# Designing a nanobody against an Acinetobacter nuclear transport factor 2 family protein

Target, a nuclear transport factor 2 family protein from Acinetobacter: MLFKIKQWDRAIESLDLQAITDMCSDHFKVFDVSSQQNNVSEFKQLWEKYSGDFVDDVRVYRRKVEIHAKSDLAFMHCYSKIDYADTTRALNLPWCRTTFCFEKIQGKWKVAHQHISIPNSLH

Starting nanobody binder, numbered sequentially along the chain: DVQLQASGGGSVQAGGSLRLSCVASQNLSSNASVGWYRQVPGSQRERVALIIFGLTSYAGSVEGRFTISRDNAKNSIYLQMNNLKPEDSAVYYCRASDGKDYWGQGTQVTVSS

Backbone model:
Amino acid sequence: MLFKIKQWDRAIESLDLQAITDMCSDHFKVFDVSSQQNNVSEFKQLWEKYSGDFVDDVRVYRRKVEIHAKSDLAFMHCYSKIDYADTTRALNLPWCRTTFCFEKIQGKWKVAHQHISIPNSLH
Amino acid sequence: DVQLQASGGGSVQAGGSLRLSCVASQNLSSNASVGWYRQVPGSQRERVALIIFGLTSYAGSVEGRFTISRDNAKNSIYLQMNNLKPEDSAVYYCRASDGKDYWGQGTQVTVSS
Repeated sequence: MLFKIKQWDRAIESLDLQAITDMCSDHFKVFDVSSQQNNVSEFKQLWEKYSGDFVDDVRVYRRKVEIHAKSDLAFMHCYSKIDYADTTRALNLPWCRTTFCFEKIQGKWKVAHQHISIPNSLH
Repeated sequence: DVQLQASGGGSVQAGGSLRLSCVASQNLSSNASVGWYRQVPGSQRERVALIIFGLTSYAGSVEGRFTISRDNAKNSIYLQMNNLKPEDSAVYYCRASDGKDYWGQGTQVTVSS
């Protein structure tokens, strides 16, 4: 499972939207900090908006990763953030609470859901 | 094609405040990346403030003094600048990324000691 999370992060970091599509199940949906993507097409459209900001210089950071898996369902939760690899350009975005849900389809783990929120962002 | 019109610059004494505005000629997506950048002659344009993923980012030199905001109903992006310092003097440019990069024409901010 950790390998699948690393594959996802690598695909985000390179904006490899085809790889992202291949890793998603038909149930893919994201509840994001300020928006919702109801399928992988909407997710790709969001990331295409940011393509000029993140070409070849984005990194996904995760801490306190916990993975819970059964035979055909799994979930992971962590804190995550996105920033530039070049620290002189740091965005210093807040750490978000992040949950990934996975399902096994035809012997392969697929991402079915993500939930991202900011700690202490009530109001 | 989207055009961004920046305004609100001017001259102020150190410790003063200014509010910059940037109006888009057409609707931007509500989740477009929007920001403010500044440039001093002879230097590269630097990021001052950014809204991306619904989160805000500030350059360390302005954190706690500047606040970026947006009003999607008015197609507007704002920068509230408080406790201005002479080092904040620059041309300020708004930017929006919504599949393409759009830049405002710039507005001059001059802070005298």

All structures and binding effects described here were computed, not measured.

## The hydrophobic contacts of CDR2

Trial 1 mutated the binder's Phe53 to His and Thr56 to Ala, both in CDR2. The variant was predicted to associate far less readily than the reference, meaning the best design so far, here the starting one. Phe53 had nestled against target Trp47, Tyr50, Phe54 and Ile82, with a backbone hydrogen bond to Tyr50, whereas Thr56 only grazed target Leu93. The variant could not be placed reliably. A smaller, more polar ring plausibly suited that aromatic cluster poorly, although neither mutation was tested alone.

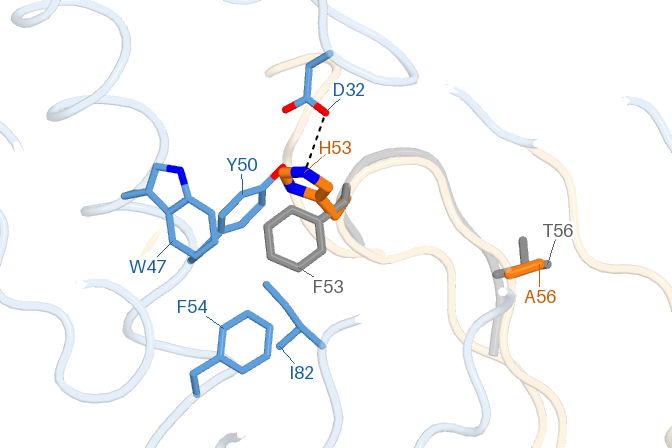
Phe53 to His and Thr56 to Ala, with target Trp47, Tyr50, Phe54 and Ile82; old side chains are gray, new ones orange and target residues blue. Each close-up shows one of several predicted models, with close polar atoms joined by dashes; some don't hold up in repeat predictions, and the text doesn't count them.

Trial 2 changed Ile52 to Glu in CDR2 and Asp98 to Phe in CDR3. With these in the sequence, predicted affinity fell sharply. Ile52 had rested against target Tyr50, Asp53, Phe54 and Leu93, and Asp98 had formed a salt bridge with target Lys49. No dependable complex emerged, but glutamate would have brought a negative charge among nonpolar groups and beside an aspartate, a likely liability.

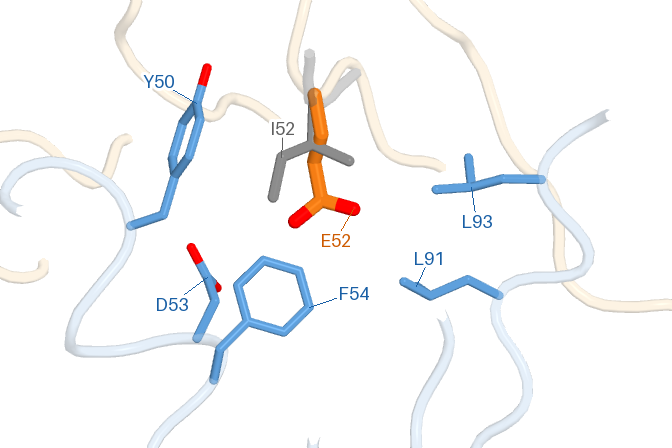
Ile52 to Glu, laid onto the reference pose, with target Tyr50, Asp53, Phe54 and Leu93.

## The flanking loop residues

Trial 3 combined Asn31 to Glu in CDR1, Ser57 to Ile in CDR2 and Gly99 to Glu in CDR3. Versus the reference, this was predicted to be a much weaker binder. Asn31 had touched target Leu46 and Lys49 and made a backbone hydrogen bond to Tyr50. Ser57 had lain against target Leu91, hydrogen bonding to its backbone, while Gly99 brushed target Glu48 and Lys49. The variant's pose was uncertain, so the loss could not be divided among the two added charges and the branched isoleucine.

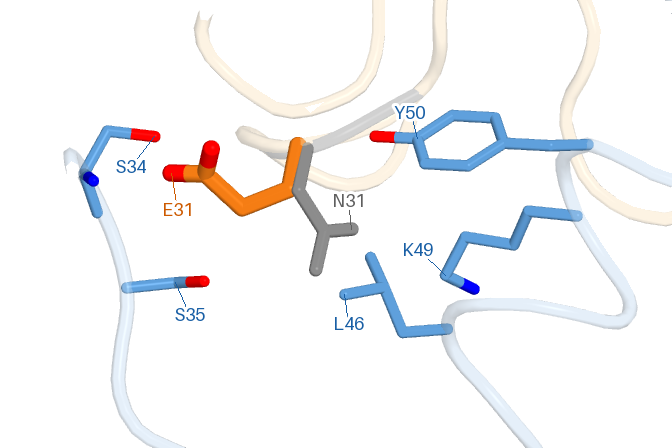
Asn31 to Glu, laid onto the reference pose, with target Leu46, Lys49 and Tyr50.

Trial 4 changed Asn31 to Phe and Ser57 to Phe. The variant was expected to associate less readily than the reference. Both mutations put a bulky ring in place of a small polar group, one near target Lys49 and Tyr50, the other beside target Leu91. Phenylalanine could not reproduce the serine's side-chain hydrogen bond and may have crowded that loop, but no trustworthy pose was available to confirm this.

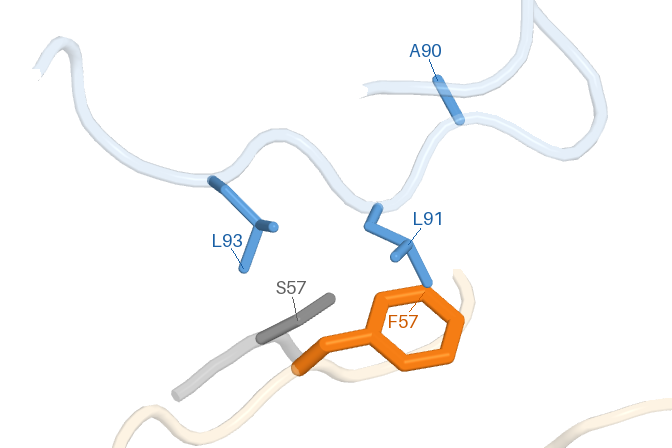
Ser57 to Phe, with target Ala90, Leu91 and Leu93.

## The nonpolar side chains of CDR2

Trial 5 made a single mutation in CDR2, Leu55 to Lys. Once it was in the sequence, computed affinity was far lower. Leu55 had sat against target Leu93, Pro94 and Ile118, and the variant had no well-defined position on the target. Those nonpolar loop residues offered no partner for a charge, so the cost of stripping water from lysine probably went unpaid.

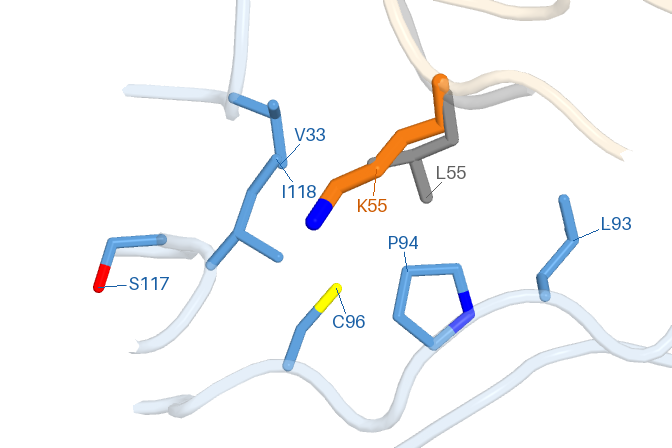
Leu55 to Lys, laid onto the reference pose, with target Leu93, Pro94, Cys96 and Ile118.

Trial 6 changed Ile52 to Trp and Phe53 to Leu. Against the reference, the variant was predicted to bind much more weakly, and its placement was unresolved. The original pair had shared target Tyr50 and Phe54. Both replacements were hydrophobic, but one added bulk and the other removed a flat ring, suggesting that shape mattered here as well as hydrophobicity.

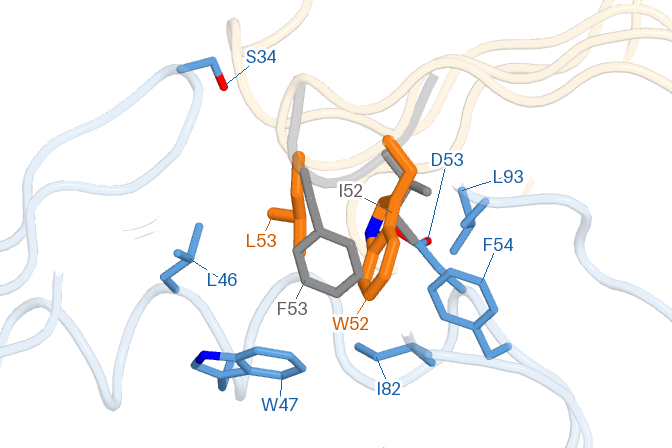
Ile52 to Trp and Phe53 to Leu, with target Trp47, Asp53, Phe54, Ile82 and Leu93.

## The salt bridges of CDR3

Trial 7 changed Asp98 to Asn. The variant was predicted to associate about as readily as the reference, which was kept. The salt bridge with target Lys49 gave way to simple packing against it. Binder Gly99 gained a backbone-to-backbone hydrogen bond with that lysine, while Asn31 stopped packing against it. In CDR2, Phe53 reached target Leu93 and Leu55 reached target Cys96. The salt bridge thus appeared dispensable, perhaps because these new contacts compensated.

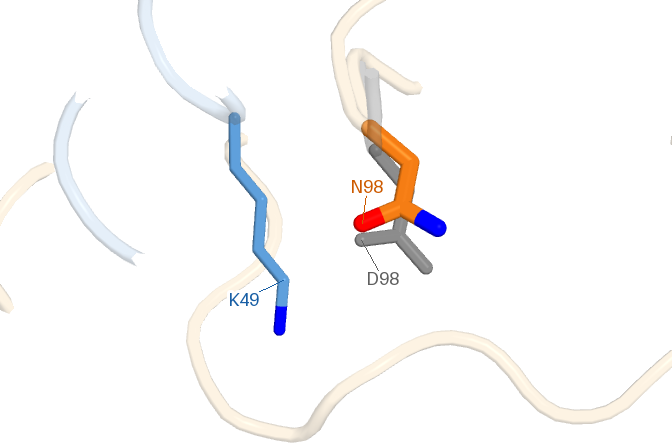
Asp98 to Asn, with target Lys49.

Trial 8 combined Ala32 to Gly in CDR1, Ser57 to Asn and, in CDR3, Arg95 to Gln. With all three present, expected affinity dropped steeply, and no credible pose was found. Ala32 had only skimmed target Tyr50, and Ser57 had bonded to the backbone of target Leu91. Arg95 had formed a salt bridge with target Asp53, which neutral glutamine could not replace. That loss was one possible cause among the three.

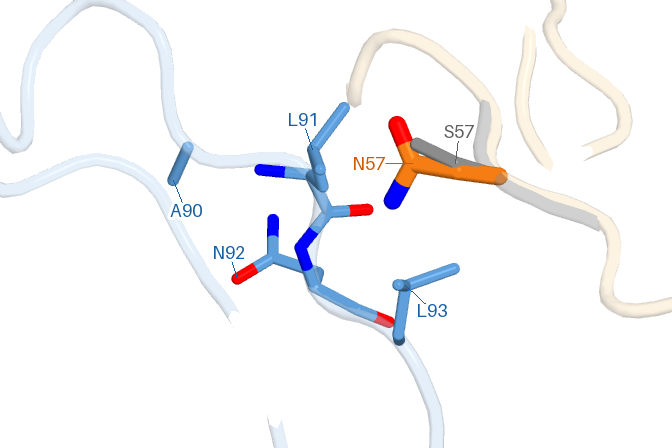
Ser57 to Asn, laid onto the reference pose, with target Ala90, Leu91, Asn92 and Leu93.

## CDR2 and the adjoining CDR3 contacts

Trial 9 changed Leu55 to Met and Ser57 to Asp. Versus the reference, the variant was modelled as a far weaker binder, with no settled pose. Methionine remained nonpolar but might have fitted target Leu93, Pro94 and Ile118 less snugly than leucine. Aspartate would have set a charge beside target Leu91, where serine had been small and neutral. Either could have contributed.

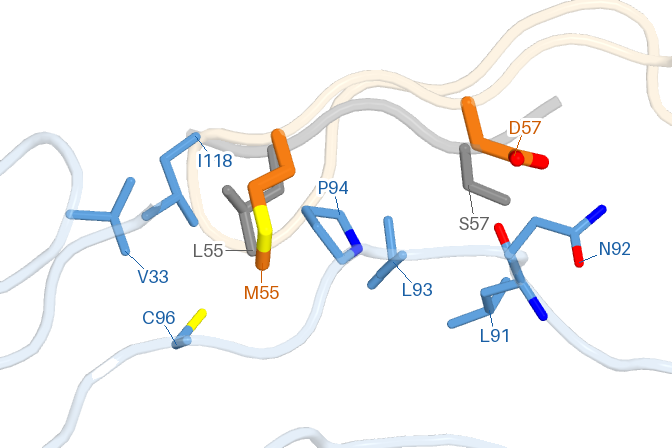
Leu55 to Met and Ser57 to Asp, with target Leu91, Leu93, Pro94 and Ile118.

Trial 10 combined Ile52 to Tyr with two CDR3 mutations, Ser97 to Thr and Asp98 to Gln. The variant was predicted to associate much less readily than the reference, and its binding mode was unclear. Ser97 had hydrogen bonded to the backbone of target Lys49, and Asp98 had paired with its charge. Since losing that pairing was tolerated in trial 7, suspicion fell more on the large ring in Ile52's place beside target Tyr50 and Phe54, though the CDR3 changes could not be excluded.

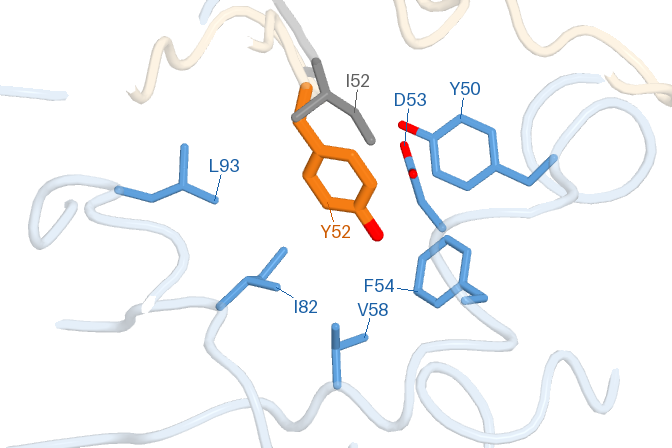
Ile52 to Tyr, with target Tyr50, Asp53, Phe54 and Leu93.

## The rim of CDR2 and the tip of CDR3

Trial 11 changed Thr56 to Asp. With this mutation, predicted affinity was essentially unchanged, and the reference stayed. Threonine had grazed target Leu93, and aspartate made similarly faint contact with target Asn92, Leu93 and Pro94. Unlike neighbouring position 55, this site accepted a charge, probably because it lay largely outside the interface.

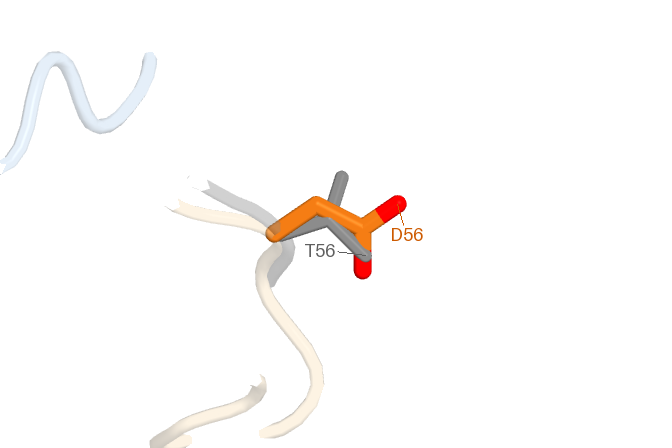
Thr56 to Asp, with no target residue close enough to be drawn.

Trial 12 changed Thr56 to Pro and Gly99 to Ser. The variant was predicted to bind about as well as the reference and was not adopted. Proline brushed target Leu93 as threonine had, and serine kept only glycine's light touch on target Lys49. Binder Phe53 gained a backbone hydrogen bond to target Ser34 without evident benefit. Both mutated sites appeared peripheral.

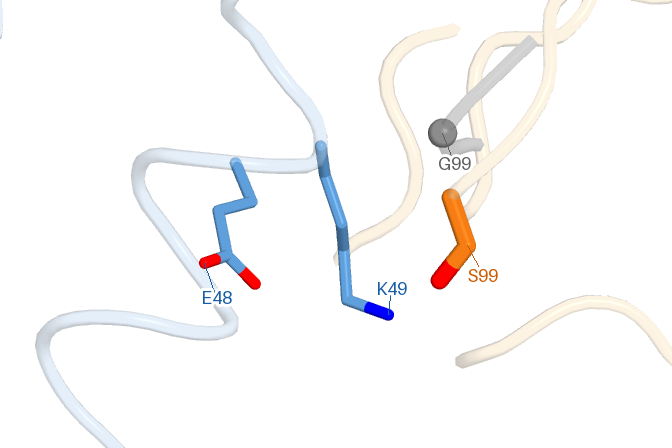
Gly99 to Ser, with target Glu48 and Lys49.

Trial 13 changed Thr56 to Leu and Ser97 to Asn. The variant was expected to associate more readily than the reference. Leu56 remained at the margin, near target Asn92, Leu93 and Pro94. Asn97 kept serine's hydrogen bond to the backbone of target Lys49 and added one to target Asp53, so the longer amide linked two points on the helix. That was an attractive explanation, though the mutations were not separated.

Elsewhere, binder Leu55 met target Cys96 and binder Tyr58 gained a backbone hydrogen bond to target Asn92. Binder Asn31 traded packing for a hydrogen bond with target Lys49, while Ser29 lost its bond to that residue. This variant became the reference.

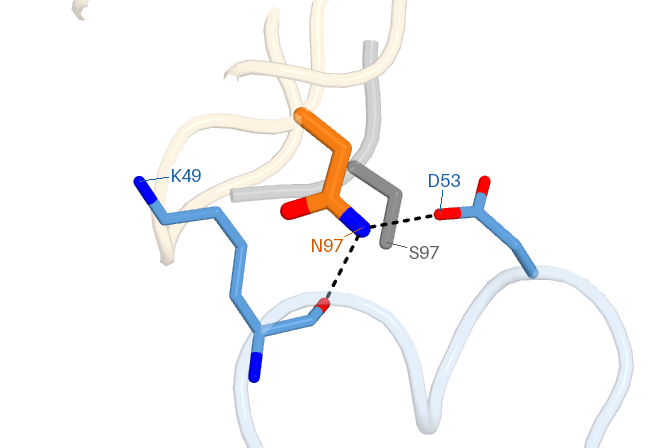
Ser97 to Asn, with target Lys49 and Asp53.

## CDR2 along the target's Leu91 loop

Trial 14 changed Ser57 to Gly. Once it was in the sequence, predicted affinity was far higher. Serine's hydrogen bond and packing with target Leu91 disappeared, leaving glycine in only slight contact with Leu91 and target Leu93. Binder framework residue Arg47 left the backbone of target Arg89 and Ala90 to pack against and hydrogen bond with target Tyr84, despite lying near Arg89's like charge. Binder Phe53 lost contact with target Ile82.

These contacts did not readily explain so large a gain. Glycine may have relieved crowding or freed the backbone to settle better, consistent with the poor showing of every variant carrying Ile, Phe, Asn or Asp here. The mutation was carried into the new reference.

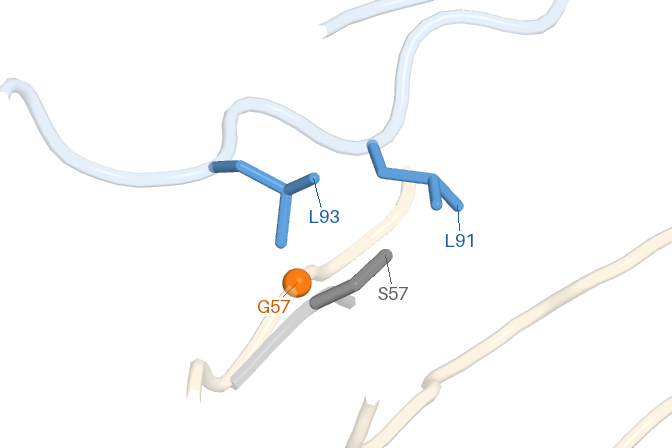
Ser57 to Gly, with target Leu91 and Leu93.

Trial 15 combined Ile52 to Thr, Tyr58 to Gly and Arg95 to Lys. Versus the reference, this was predicted to be a much weaker binder, and it could not be positioned with confidence. Threonine made the contact beside target Tyr50 and Leu93 smaller and more polar. Glycine may have loosened the CDR2 backbone where Tyr58 had bonded to target Leu91 and Asn92. Lysine kept the charge but lacked the guanidinium group of Arg95, which had engaged target Asp53 and the backbone of Gly52. The individual effects remained unknown.

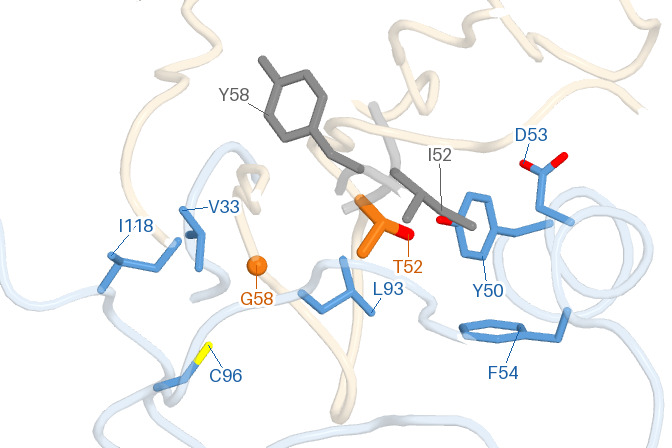
Ile52 to Thr and Tyr58 to Gly, with target Tyr50, Asp53, Phe54 and Leu93.

## CDR1 and CDR3 around the target's Lys49

Trial 16 combined Leu28 to Ile and Asn31 to Trp in CDR1 with Asp98 to Asn. The variant was predicted to associate more readily than the reference. Position 28 had no lasting target contact before or after. Trp31 had none either, giving up asparagine's contacts with target Leu46, Lys49 and Tyr50, while Asn98 again replaced the salt bridge to Lys49 with packing.

Binder Ala32 now lay against target Lys49 and Tyr50, and binder Arg47 gained a salt bridge with target Asp56 while losing its hydrogen bond to Tyr84. Binder Ser33 stopped packing against target Tyr50, as did Ile52 against target Phe54. Because Asp98 to Asn alone had been neutral in the starting design, a reshaped CDR1 may have helped, but no single mutation could be credited. All three were retained.

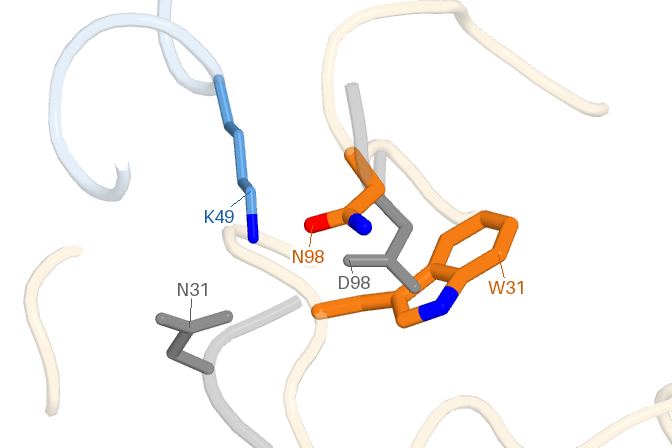
Asn31 to Trp and Asp98 to Asn, with target Lys49 and the previous binder laid onto the new pose.

## The resulting interface

The best design overall came from trial 16: DVQLQASGGGSVQAGGSLRLSCVASQNISSWASVGWYRQVPGSQRERVALIIFGLLGYAGSVEGRFTISRDNAKNSIYLQMNNLKPEDSAVYYCRANNGKDYWGQGTQVTVSS

It carried Leu28 to Ile, Asn31 to Trp, Thr56 to Leu, Ser57 to Gly, Ser97 to Asn and Asp98 to Asn. It was predicted to bind far more strongly than the starting design, through a confidently modelled interface.

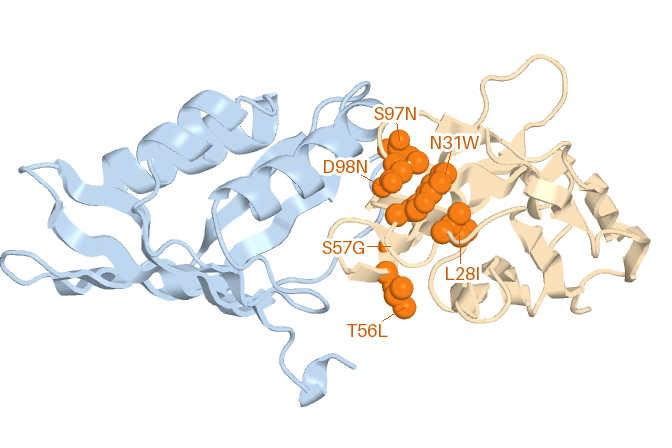
The whole final complex, with the target pale blue, the binder pale orange and side chains differing from the start as orange spheres.

The predictions favored a closely fitted hydrophobic centre in CDR2: compact, branched Ile52 against target Tyr50 and Leu93; aromatic Phe53 among target Trp47, Tyr50, Phe54, Ile82 and Leu93; and aliphatic Leu55 against target Val33, Leu93, Pro94, Cys96 and Ile118. Beside it, they favored glycine at binder position 57, with Tyr58's backbone bonding to target Leu91 and Asn92.

Around this centre, the favored design surrounded target Asp53 with a positive charge from Arg95 and hydrogen bonds from Ser33 and Asn97, and paired framework Arg47 with target Asp56. Target Lys49 was adequately served by packing and backbone hydrogen bonds from CDR3, without an acidic partner, and binder position 56 tolerated varied chemistry.

The clearest thing to avoid was a charge at binder position 55, as lysine showed. Mutations tested only in combination also argued, less firmly, against changing the size or polarity of positions 52 and 53, enlarging position 57 or replacing Arg95.